Substitutions in a nanobody against a bacterial toxin-antitoxin repressor

The target is the cytotoxic translational repressor of a bacterial toxin-antitoxin stability system, possibly one domain of it.

Target sequence: MNWTIKITNKAAKQVDKLPKSAKATLLLLLRDIERNGPSTSGSWKNYGKLKGMIGDKRHCHLMKGKPTYVCCWEVIDKQVKLIEVYYVGTHEKAPY

Starting nanobody, numbered sequentially: QVQLQESGGGLVQPGGSLRLSCAASGDLSNVLRMGWYRQAPGHQRELVAVKISETITHYTESVKGRFTISRDNARKMVYLQMNSLKPEDTAVYYCNAILGRGPDDPSGAYDYWGQGTQVTVSS

Structure prediction before any mutation:
């Protein structure tokens, strides 16, 4: 039922630097992924799989505006229900 | 409103241990995250350890393997067990909580901070 999320050290620092509204959105997103899995795209804006990347990498927008903030994660193992958040920051600097 | 009260700081020798406690009171129904930050004189406040979600626990690199964050939801407490303390760990330690506006409302969040507890690692 519950998914386990890991976070890289870099991404965790990026979470701490988010504007308050983007941070709140991210925290709700992570809770949703933990409970419902990384494929629950219906509630989250601009959710998508990142094509052309090694591994099952996905993203979603945390807030619109200047700048736009995004969260990127990789589905590490569907059998043990593990994902890793590896980027939280502006869309401009996102690794895709 | 949420109130946070830290305790357990003090003076300790290098290599020693302390356990910090943070008692939370008030309406905790929308708590999204709880954690510990620290601030040394002349430095910006830095993240130490957080429970970002039900499954995500993150430690800043300098404390990994030495510090452990834990939570007692029934008692509304968050703890920071600090082992193998170093002079570099000397700081005021703050408990922090982030609450959403409502259970499904991402439109903003409230940060709550305790008053801090001093940890001094020195002979």
């Amino acid at each position: 039922m519950n998914w386990t999320i890991k976070i890289t050290n870099k991404a965790a620092k990026q979470v701490d630097k988010l504007p308050k509204s983007a941070k709140a959105t991210l925290l709700l997103l992570l809770r949703d992924i933990e409970r419902n899995g990384p494929s629950t795209s219906g509630s989250w804006k601009n959710y998508g799989k990142l094509k052309g990347m090694i591994g099952d990498k996905r993203h979603c927008h945390l807030m619109k505006g200047k700048p736009t903030y995004v969260c990127c994660w990789e589905v590490i193992d569907k059998q043990v229900k593990l994902i890793e958040v590896y980027y939280v920051g502006t869309h401009e600097k996102a690794p895709y | 409103q949420v109130q946070l009260q830290e305790s357990g700081g003090g003076l300790v020798q290098p290599g020693g241990s302390l356990r910090l406690s943070c008692a939370a009171s008030g309406d905790l129904s929308n708590v999204l995250r709880m954690g510990w930050y620290r601030q040394a004189p002349g430095h910006q406040r830095e993240l130490v350890a957080v429970k970002i979600s039900e499954t995500i626990t993150h430690y800043t690199e300098s404390v990994k393997g030495r510090f452990t964050i834990s939570r007692d939801n029934a008692r509304k407490m968050v703890y920071l067990q600090m082992n193998s303390l170093k002079p570099e760990d000397t700081a005021v330690y703050y408990c922090n909580a982030i609450l959403g506006r409502g259970p499904d409302d991402p439109s903003g969040a409230y940060d709550y901070w305790g008053q801090g507890t001093q940890v001094t690692v020195s002979s």

All structures and binding effects here are computed predictions, and none has been measured.

1. What does E54L do in the binder's CDR2? The predicted effect is neutral, so the parent sequence stays. Glu54 forms a salt bridge with target Arg35 and a backbone hydrogen bond with target Glu34, whereas leucine only grazes Glu34. Removing the repulsion between the two glutamates may offset the lost bonds.

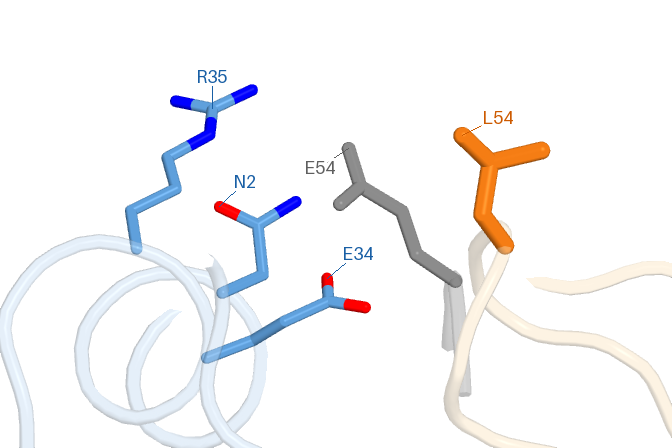
E54L near target Glu34 and Arg35, with the old side chain gray, the new one orange and target residues blue. Only one of the repeated predictions is pictured each time, with dashes for its possible hydrogen bonds; only those that persist from model to model count as bonds in the text.

2. How does R33A in CDR1 fare with G108E and A109L in CDR3? The calculation strongly disfavors this candidate and finds no reliable pose. Alanine cannot replace Arg33's salt bridge to target Asp16 or its packing on Leu27. The larger CDR3 side chains might also crowd the target near Ala24, so the cause is uncertain.

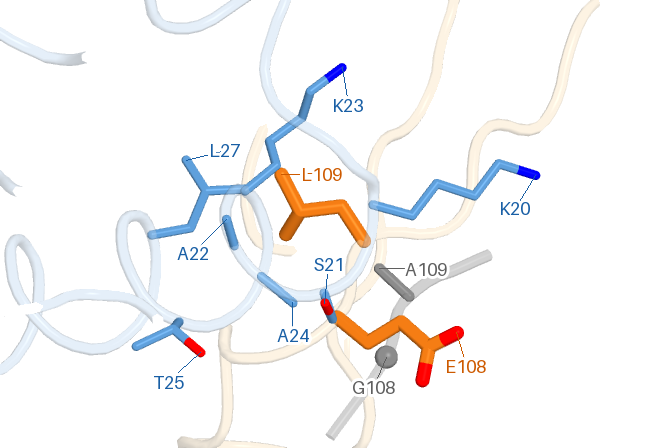
G108E and A109L overlaid on the parent pose, near target Lys20, Ser21 and Ala24.

3. What happens with P106Y alone in CDR3? The predicted effect is strongly negative, with no dependable binding arrangement. Pro106 rests against target Thr25 and Leu28. Tyrosine may be too bulky there, or the loop may need proline's rigidity.

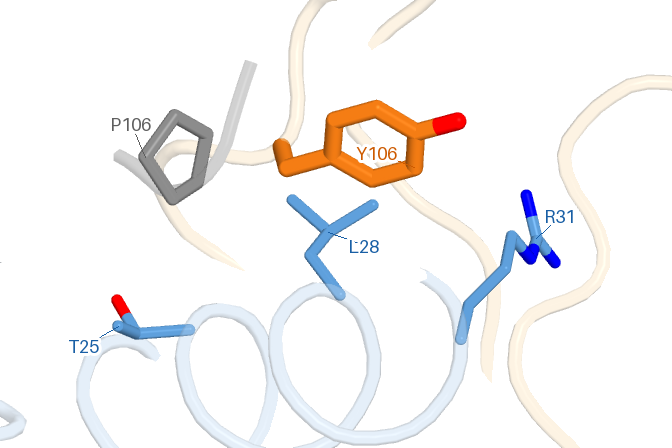
P106Y overlaid on the parent pose, near target Thr25, Leu28 and Arg31.

4. What about L32T, I52V and S107L, one in each CDR? The set is heavily disfavored by the calculation, and its placement is uncertain. Binder Leu32 covers target Ala24, Leu27 and Leu28, a nonpolar helical patch that a short, polar threonine would probably suit poorly. Binder Ile52 makes only light contact and Ser107 none that persists, but neither can be cleared of blame.

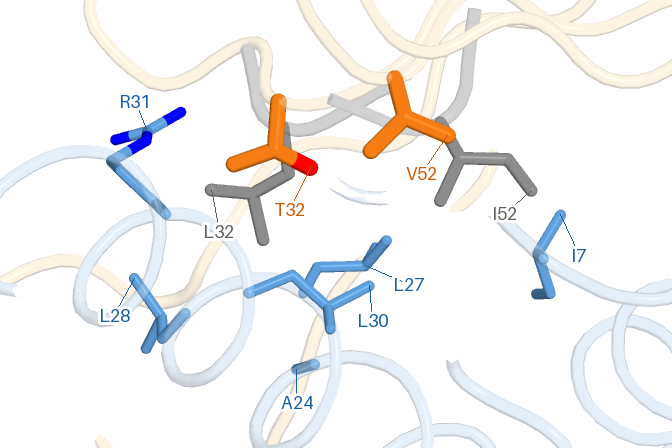
L32T and I52V overlaid on the parent pose, near target Ile7, Ala24, Leu27 and Leu28.

5. How do L99I, G100L and Y110D affect CDR3? Their predicted effect is positive, and this candidate becomes the parent sequence. None of the old residues holds a steady contact. Now binder Leu100 packs against target Leu28 and binder Asp110 pairs with target Lys20, while Ile99 still has no lasting partner. Added nonpolar burial and complementary charge could both contribute.

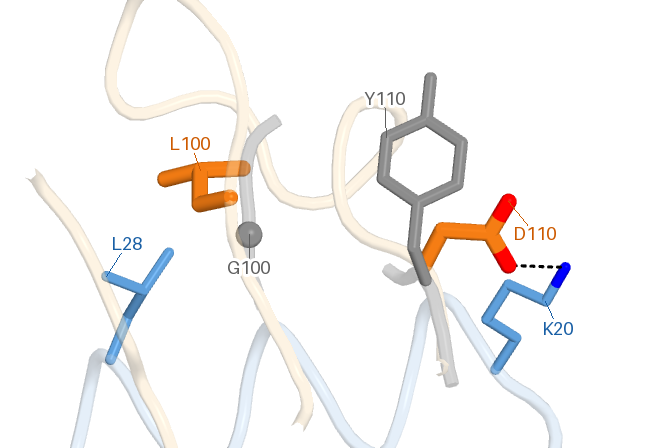
G100L and Y110D beside target Leu28 and Lys20.

6. What follows from L32F in CDR1 with I56L in CDR2? The calculation strongly disfavors the pair and cannot settle on a pose. Binder Leu32 sits on the helical patch, while Ile56 meets target Leu30 and the strand residues Ile5 and Ile7. Both replacements remain hydrophobic, suggesting that shape matters at one or both sites.

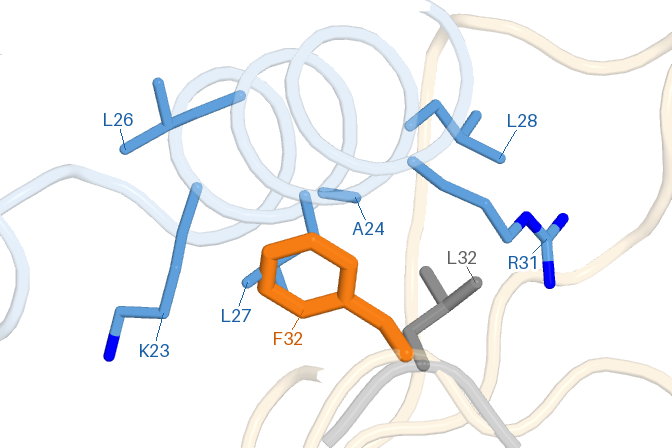
L32F overlaid on the parent pose, near target Ala24, Leu27 and Leu28.

7. Does R33M in CDR1 make a difference? The predicted effect is negligible, and the parent sequence is kept. In this parent's model, Arg33's only steady contact is packing on target Leu27, which methionine preserves. A long side chain may matter more here than a positive charge.

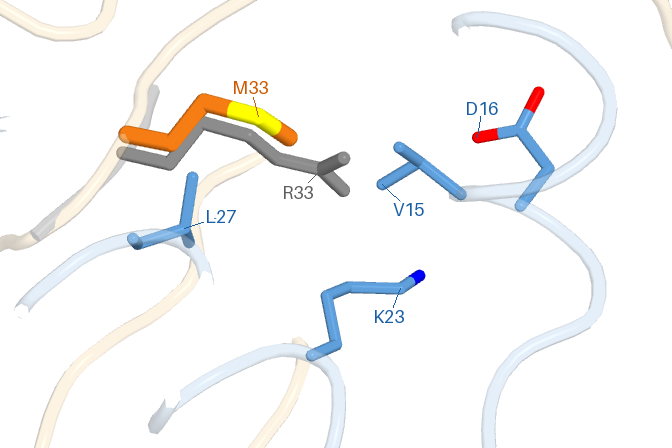
R33M near target Asp16, Lys23 and Leu27.

8. What results from V31A in CDR1 and I52T in CDR2? The predicted effect is sharply negative, leaving no trustworthy pose. Binder Val31 only brushes target Arg31, but Ile52 now packs on target Leu27. A smaller, polar residue at 52 could weaken that hydrophobic contact, although V31A may share responsibility.

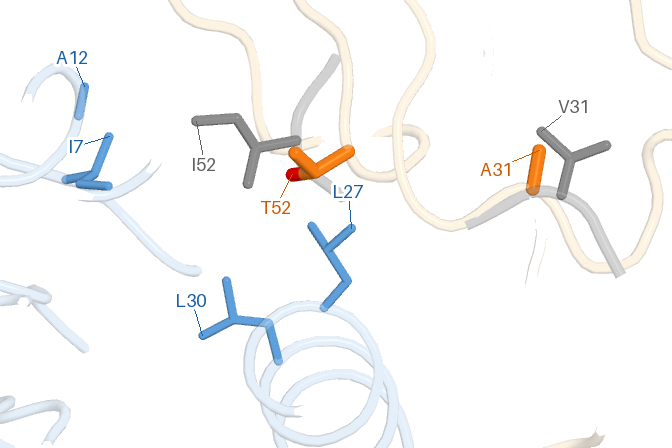
V31A and I52T overlaid on the parent pose, near target Ile7, Leu27 and Leu30.

9. How does S53I in CDR2 combine with I98F in CDR3? The pair is favored by the calculation and enters the parent sequence. Binder residue 53 trades a hydrogen bond to target Glu34 for packing on Leu30, Arg31 and Glu34. Phe98 keeps isoleucine's contacts with target Lys23 and Leu27 and extends to Lys20 and Ala24. Binder Asp104 also gains a salt bridge to target Arg31. This candidate alone cannot show which substitution helps.

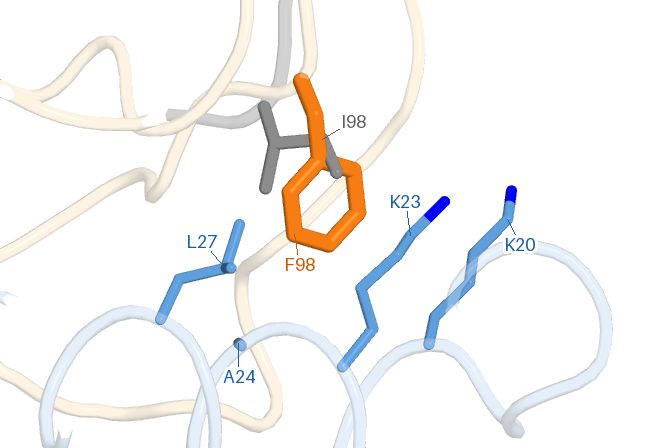
I98F beside target Lys20, Lys23, Ala24 and Leu27.

10. What does Y59R do at the edge of CDR2? The calculation is indifferent, so Tyr59 stays. Tyrosine only skims target Asn9 and arginine finds no steady partner, as expected for a peripheral position.

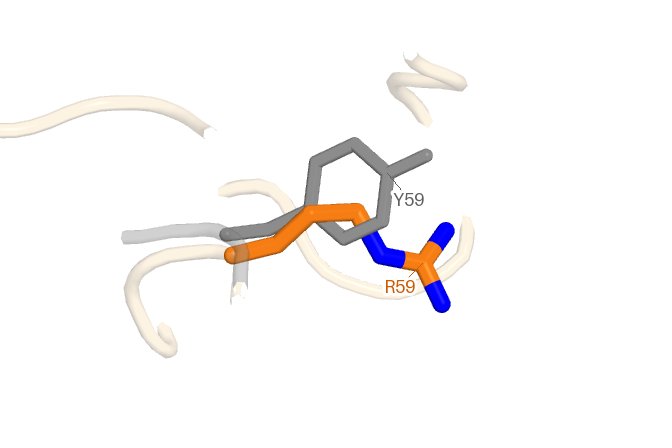
Y59R, with no target residue close enough to be drawn.

11. Does D110E in CDR3 matter? The predicted effect is neutral, and Asp110 is retained. Either acid forms a salt bridge with target Lys20, so length seems unimportant. Elsewhere, binder Thr55 loses its contacts with target Thr4 and the Ile5 backbone without evident cost.

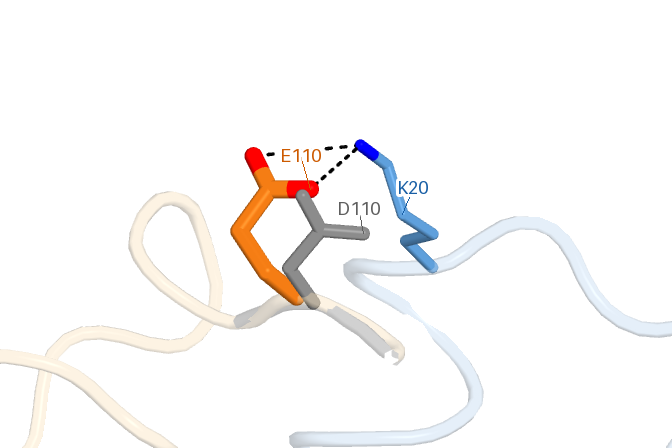
D110E beside target Lys20.

12. What about T55I in CDR2? It is neither favored nor disfavored by the calculation, leaving the parent sequence unchanged. Thr55 touches target Thr4 and hydrogen-bonds to Glu34 and the Ile5 backbone. Isoleucine only packs on Glu34, and neighboring binder residues lose contacts too. These losses do not explain the even outcome, but suggest that the bonds are dispensable.

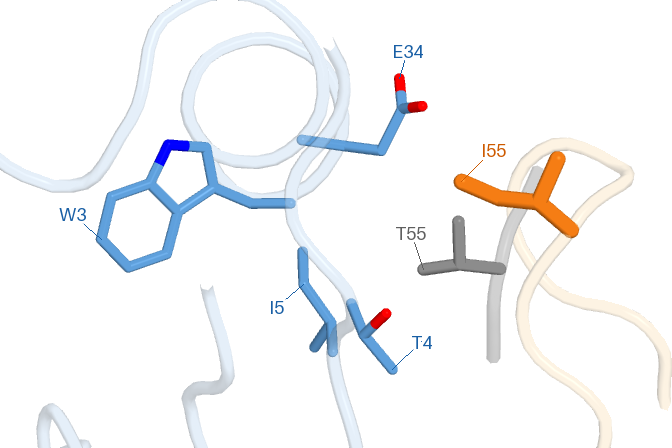
T55I near target Thr4, Ile5 and Glu34.

13. How does T55Y in CDR2 fare with L100M and D104W in CDR3? The predicted effect is negative. Binder Tyr55 gives up threonine's hydrogen bonds for packing on target Glu34, and Met100 keeps the contact with target Leu28. Trp104 exchanges a salt bridge to target Arg31 for packing on Leu28 and Trp44. Since T55I sheds the same hydrogen bonds harmlessly, aromatic bulk or the lost charge pair is a likelier cause.

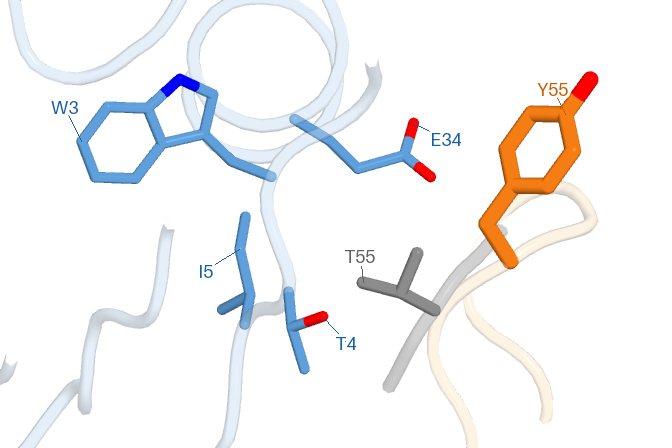
T55Y near target Thr4, Ile5 and Glu34.

14. What happens with T55G in CDR2 plus F98G and L100V in CDR3? This candidate is strongly disfavored by the calculation and has no well-defined pose. The glycines remove the side chains facing target Glu34 and the stretch from Lys20 to Leu27, and valine has less reach toward target Leu28. Lost packing and looser loops are both plausible explanations.

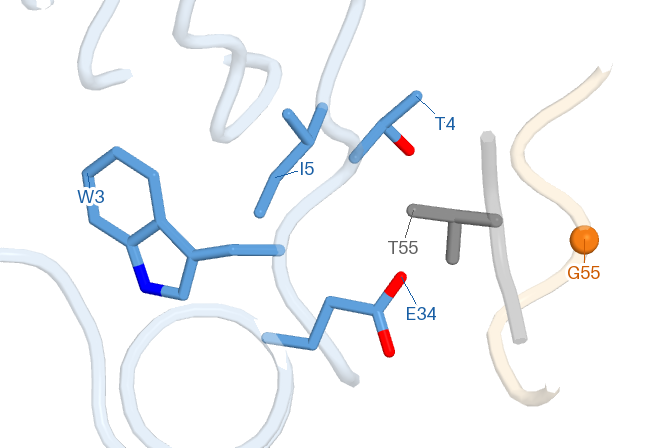
T55G overlaid on the parent pose, near target Thr4, Ile5 and Glu34.

15. What do I56V and H58K do in CDR2? The calculation disfavors them. Binder Val56 still meets target Ile5 and Ile7. Lys58, however, abandons histidine's packing on target Ile7, Asn9 and Ala12 for a salt bridge with Asp16, while binder Arg33 and framework Tyr37 lose their bonds to that aspartate. The new bridge may simply displace existing partners, though valine's role is not isolated.

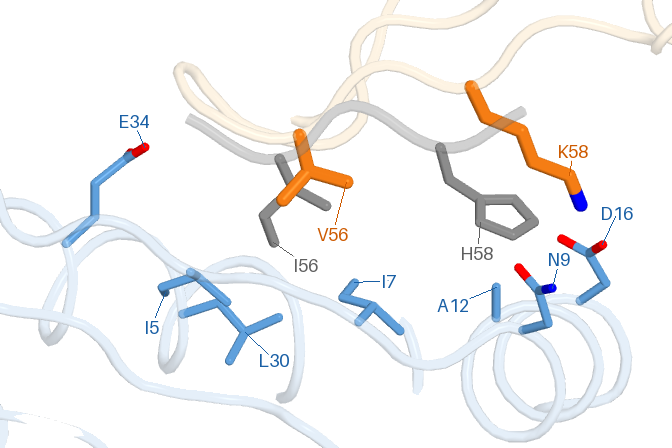
I56V and H58K near target Ile5, Ile7, Asn9, Ala12 and Asp16.

16. How about I56W in CDR2 with L100W in CDR3? The predicted effect is strongly negative, and no convincing complex emerges. Binder Ile56 lies against target Ile5 and Ile7, and Leu100 against target Leu28. Tryptophan's broad ring may not fit at one or both sites.

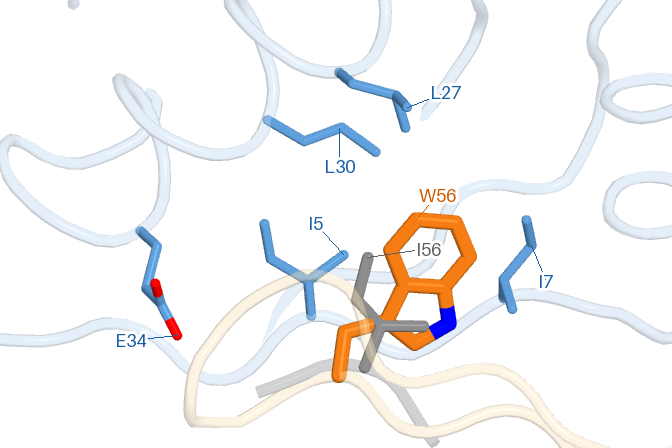
I56W overlaid on the parent pose, near target Ile5, Ile7 and Leu30.

17. What comes of E54R in CDR2 with F98I in CDR3? The calculation disfavors this candidate by a wide margin. Binder Arg54 loses the backbone hydrogen bond to target Glu34, and nearby Ile52 and Thr55 also lose contacts. Ile98 keeps target Lys23 and Leu27 but no longer reaches Lys20 or Ala24. Reduced helix coverage probably costs something, and arginine may add to the penalty.

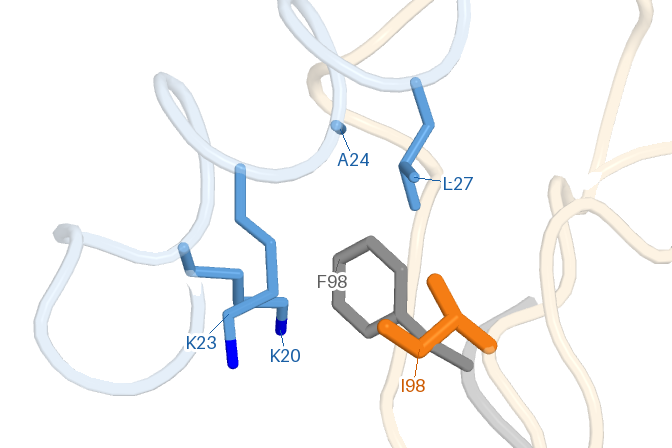
F98I beside target Lys20, Lys23, Ala24 and Leu27.

18. What does I53S, restoring the original CDR2 residue, do? Its predicted effect is positive, making this the new parent sequence. Serine gives up packing on target Leu30, Arg31 and Glu34 to regain the hydrogen bond with Glu34. Binder His58 gains a bond to the target's Ile7 backbone, while Glu54 and Thr55 lose some contacts. A small hydrogen-bond donor apparently suits this site better, which points to I98F as the source of candidate 9's gain.

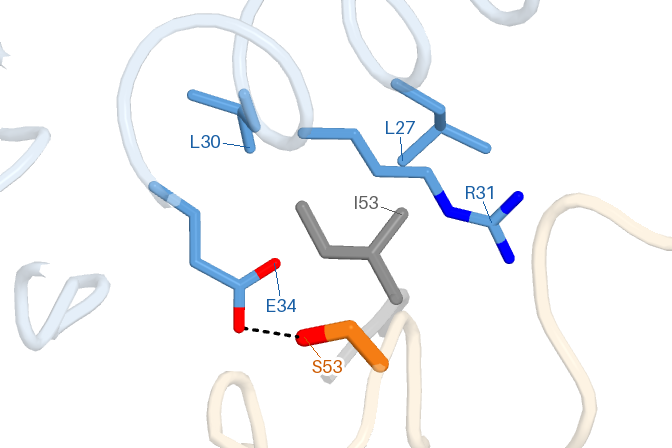
I53S near target Leu30, Arg31 and Glu34.

19. How do L32V, I56Y and P106M, one per CDR, perform? The predicted effect is strongly negative, with no credible pose. All three reshape nonpolar contacts: binder Leu32 on target Ala24, Leu27 and Leu28, Ile56 on Ile5, Leu30 and Glu34, and Pro106 on Ala24. Any of them could spoil the fit.

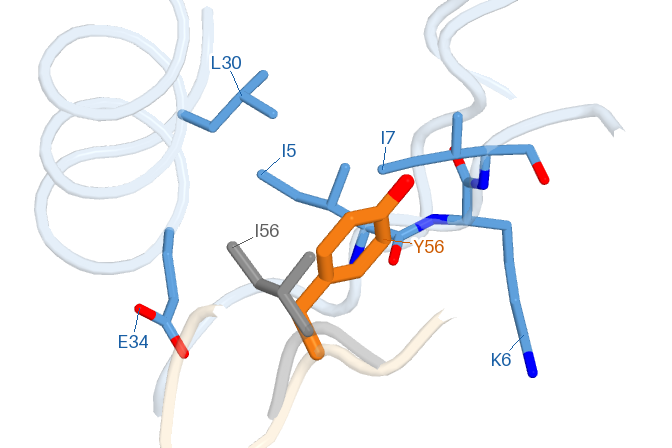
I56Y overlaid on the parent pose, near target Ile5, Leu30 and Glu34.

Candidate 18 is the best overall, carrying I98F, L99I, G100L and Y110D. The calculation strongly favors it over the starting nanobody and models its interface with confidence.

Final sequence: QVQLQESGGGLVQPGGSLRLSCAASGDLSNVLRMGWYRQAPGHQRELVAVKISETITHYTESVKGRFTISRDNARKMVYLQMNSLKPEDTAVYYCNAFILRGPDDPSGADDYWGQGTQVTVSS

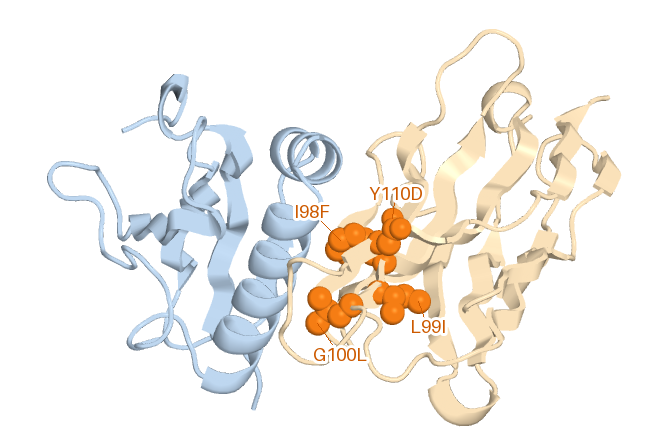
The final complex, with the target pale blue, the binder pale orange and side chains that differ from the start as orange spheres.

The predictions favor a binder that covers the target's helical patch of Ala24, Leu27 and Leu28 with well-fitted hydrophobic side chains: Leu32, Ile52, Leu100, Pro106 and the aromatic Phe98. Binder Ile56 and His58 extend the interface to the strand bearing target Ile5 and Ile7. Around this core, the favored design offers a small hydrogen-bond donor at 53 for target Glu34, an acid at 110 for Lys20, Asp111 for Lys23, and Arg33 and Tyr37 for Asp16.

Binder positions 33, 54, 55, 59 and 110 each tolerate the one substitution tested there alone. The predictions argue against tyrosine at 106 and isoleucine at 53. Less certainly, because the substitutions come in groups, they discourage reshaping 32, 52 or 56, shrinking 98, and placing a lysine at 58 that competes for target Asp16.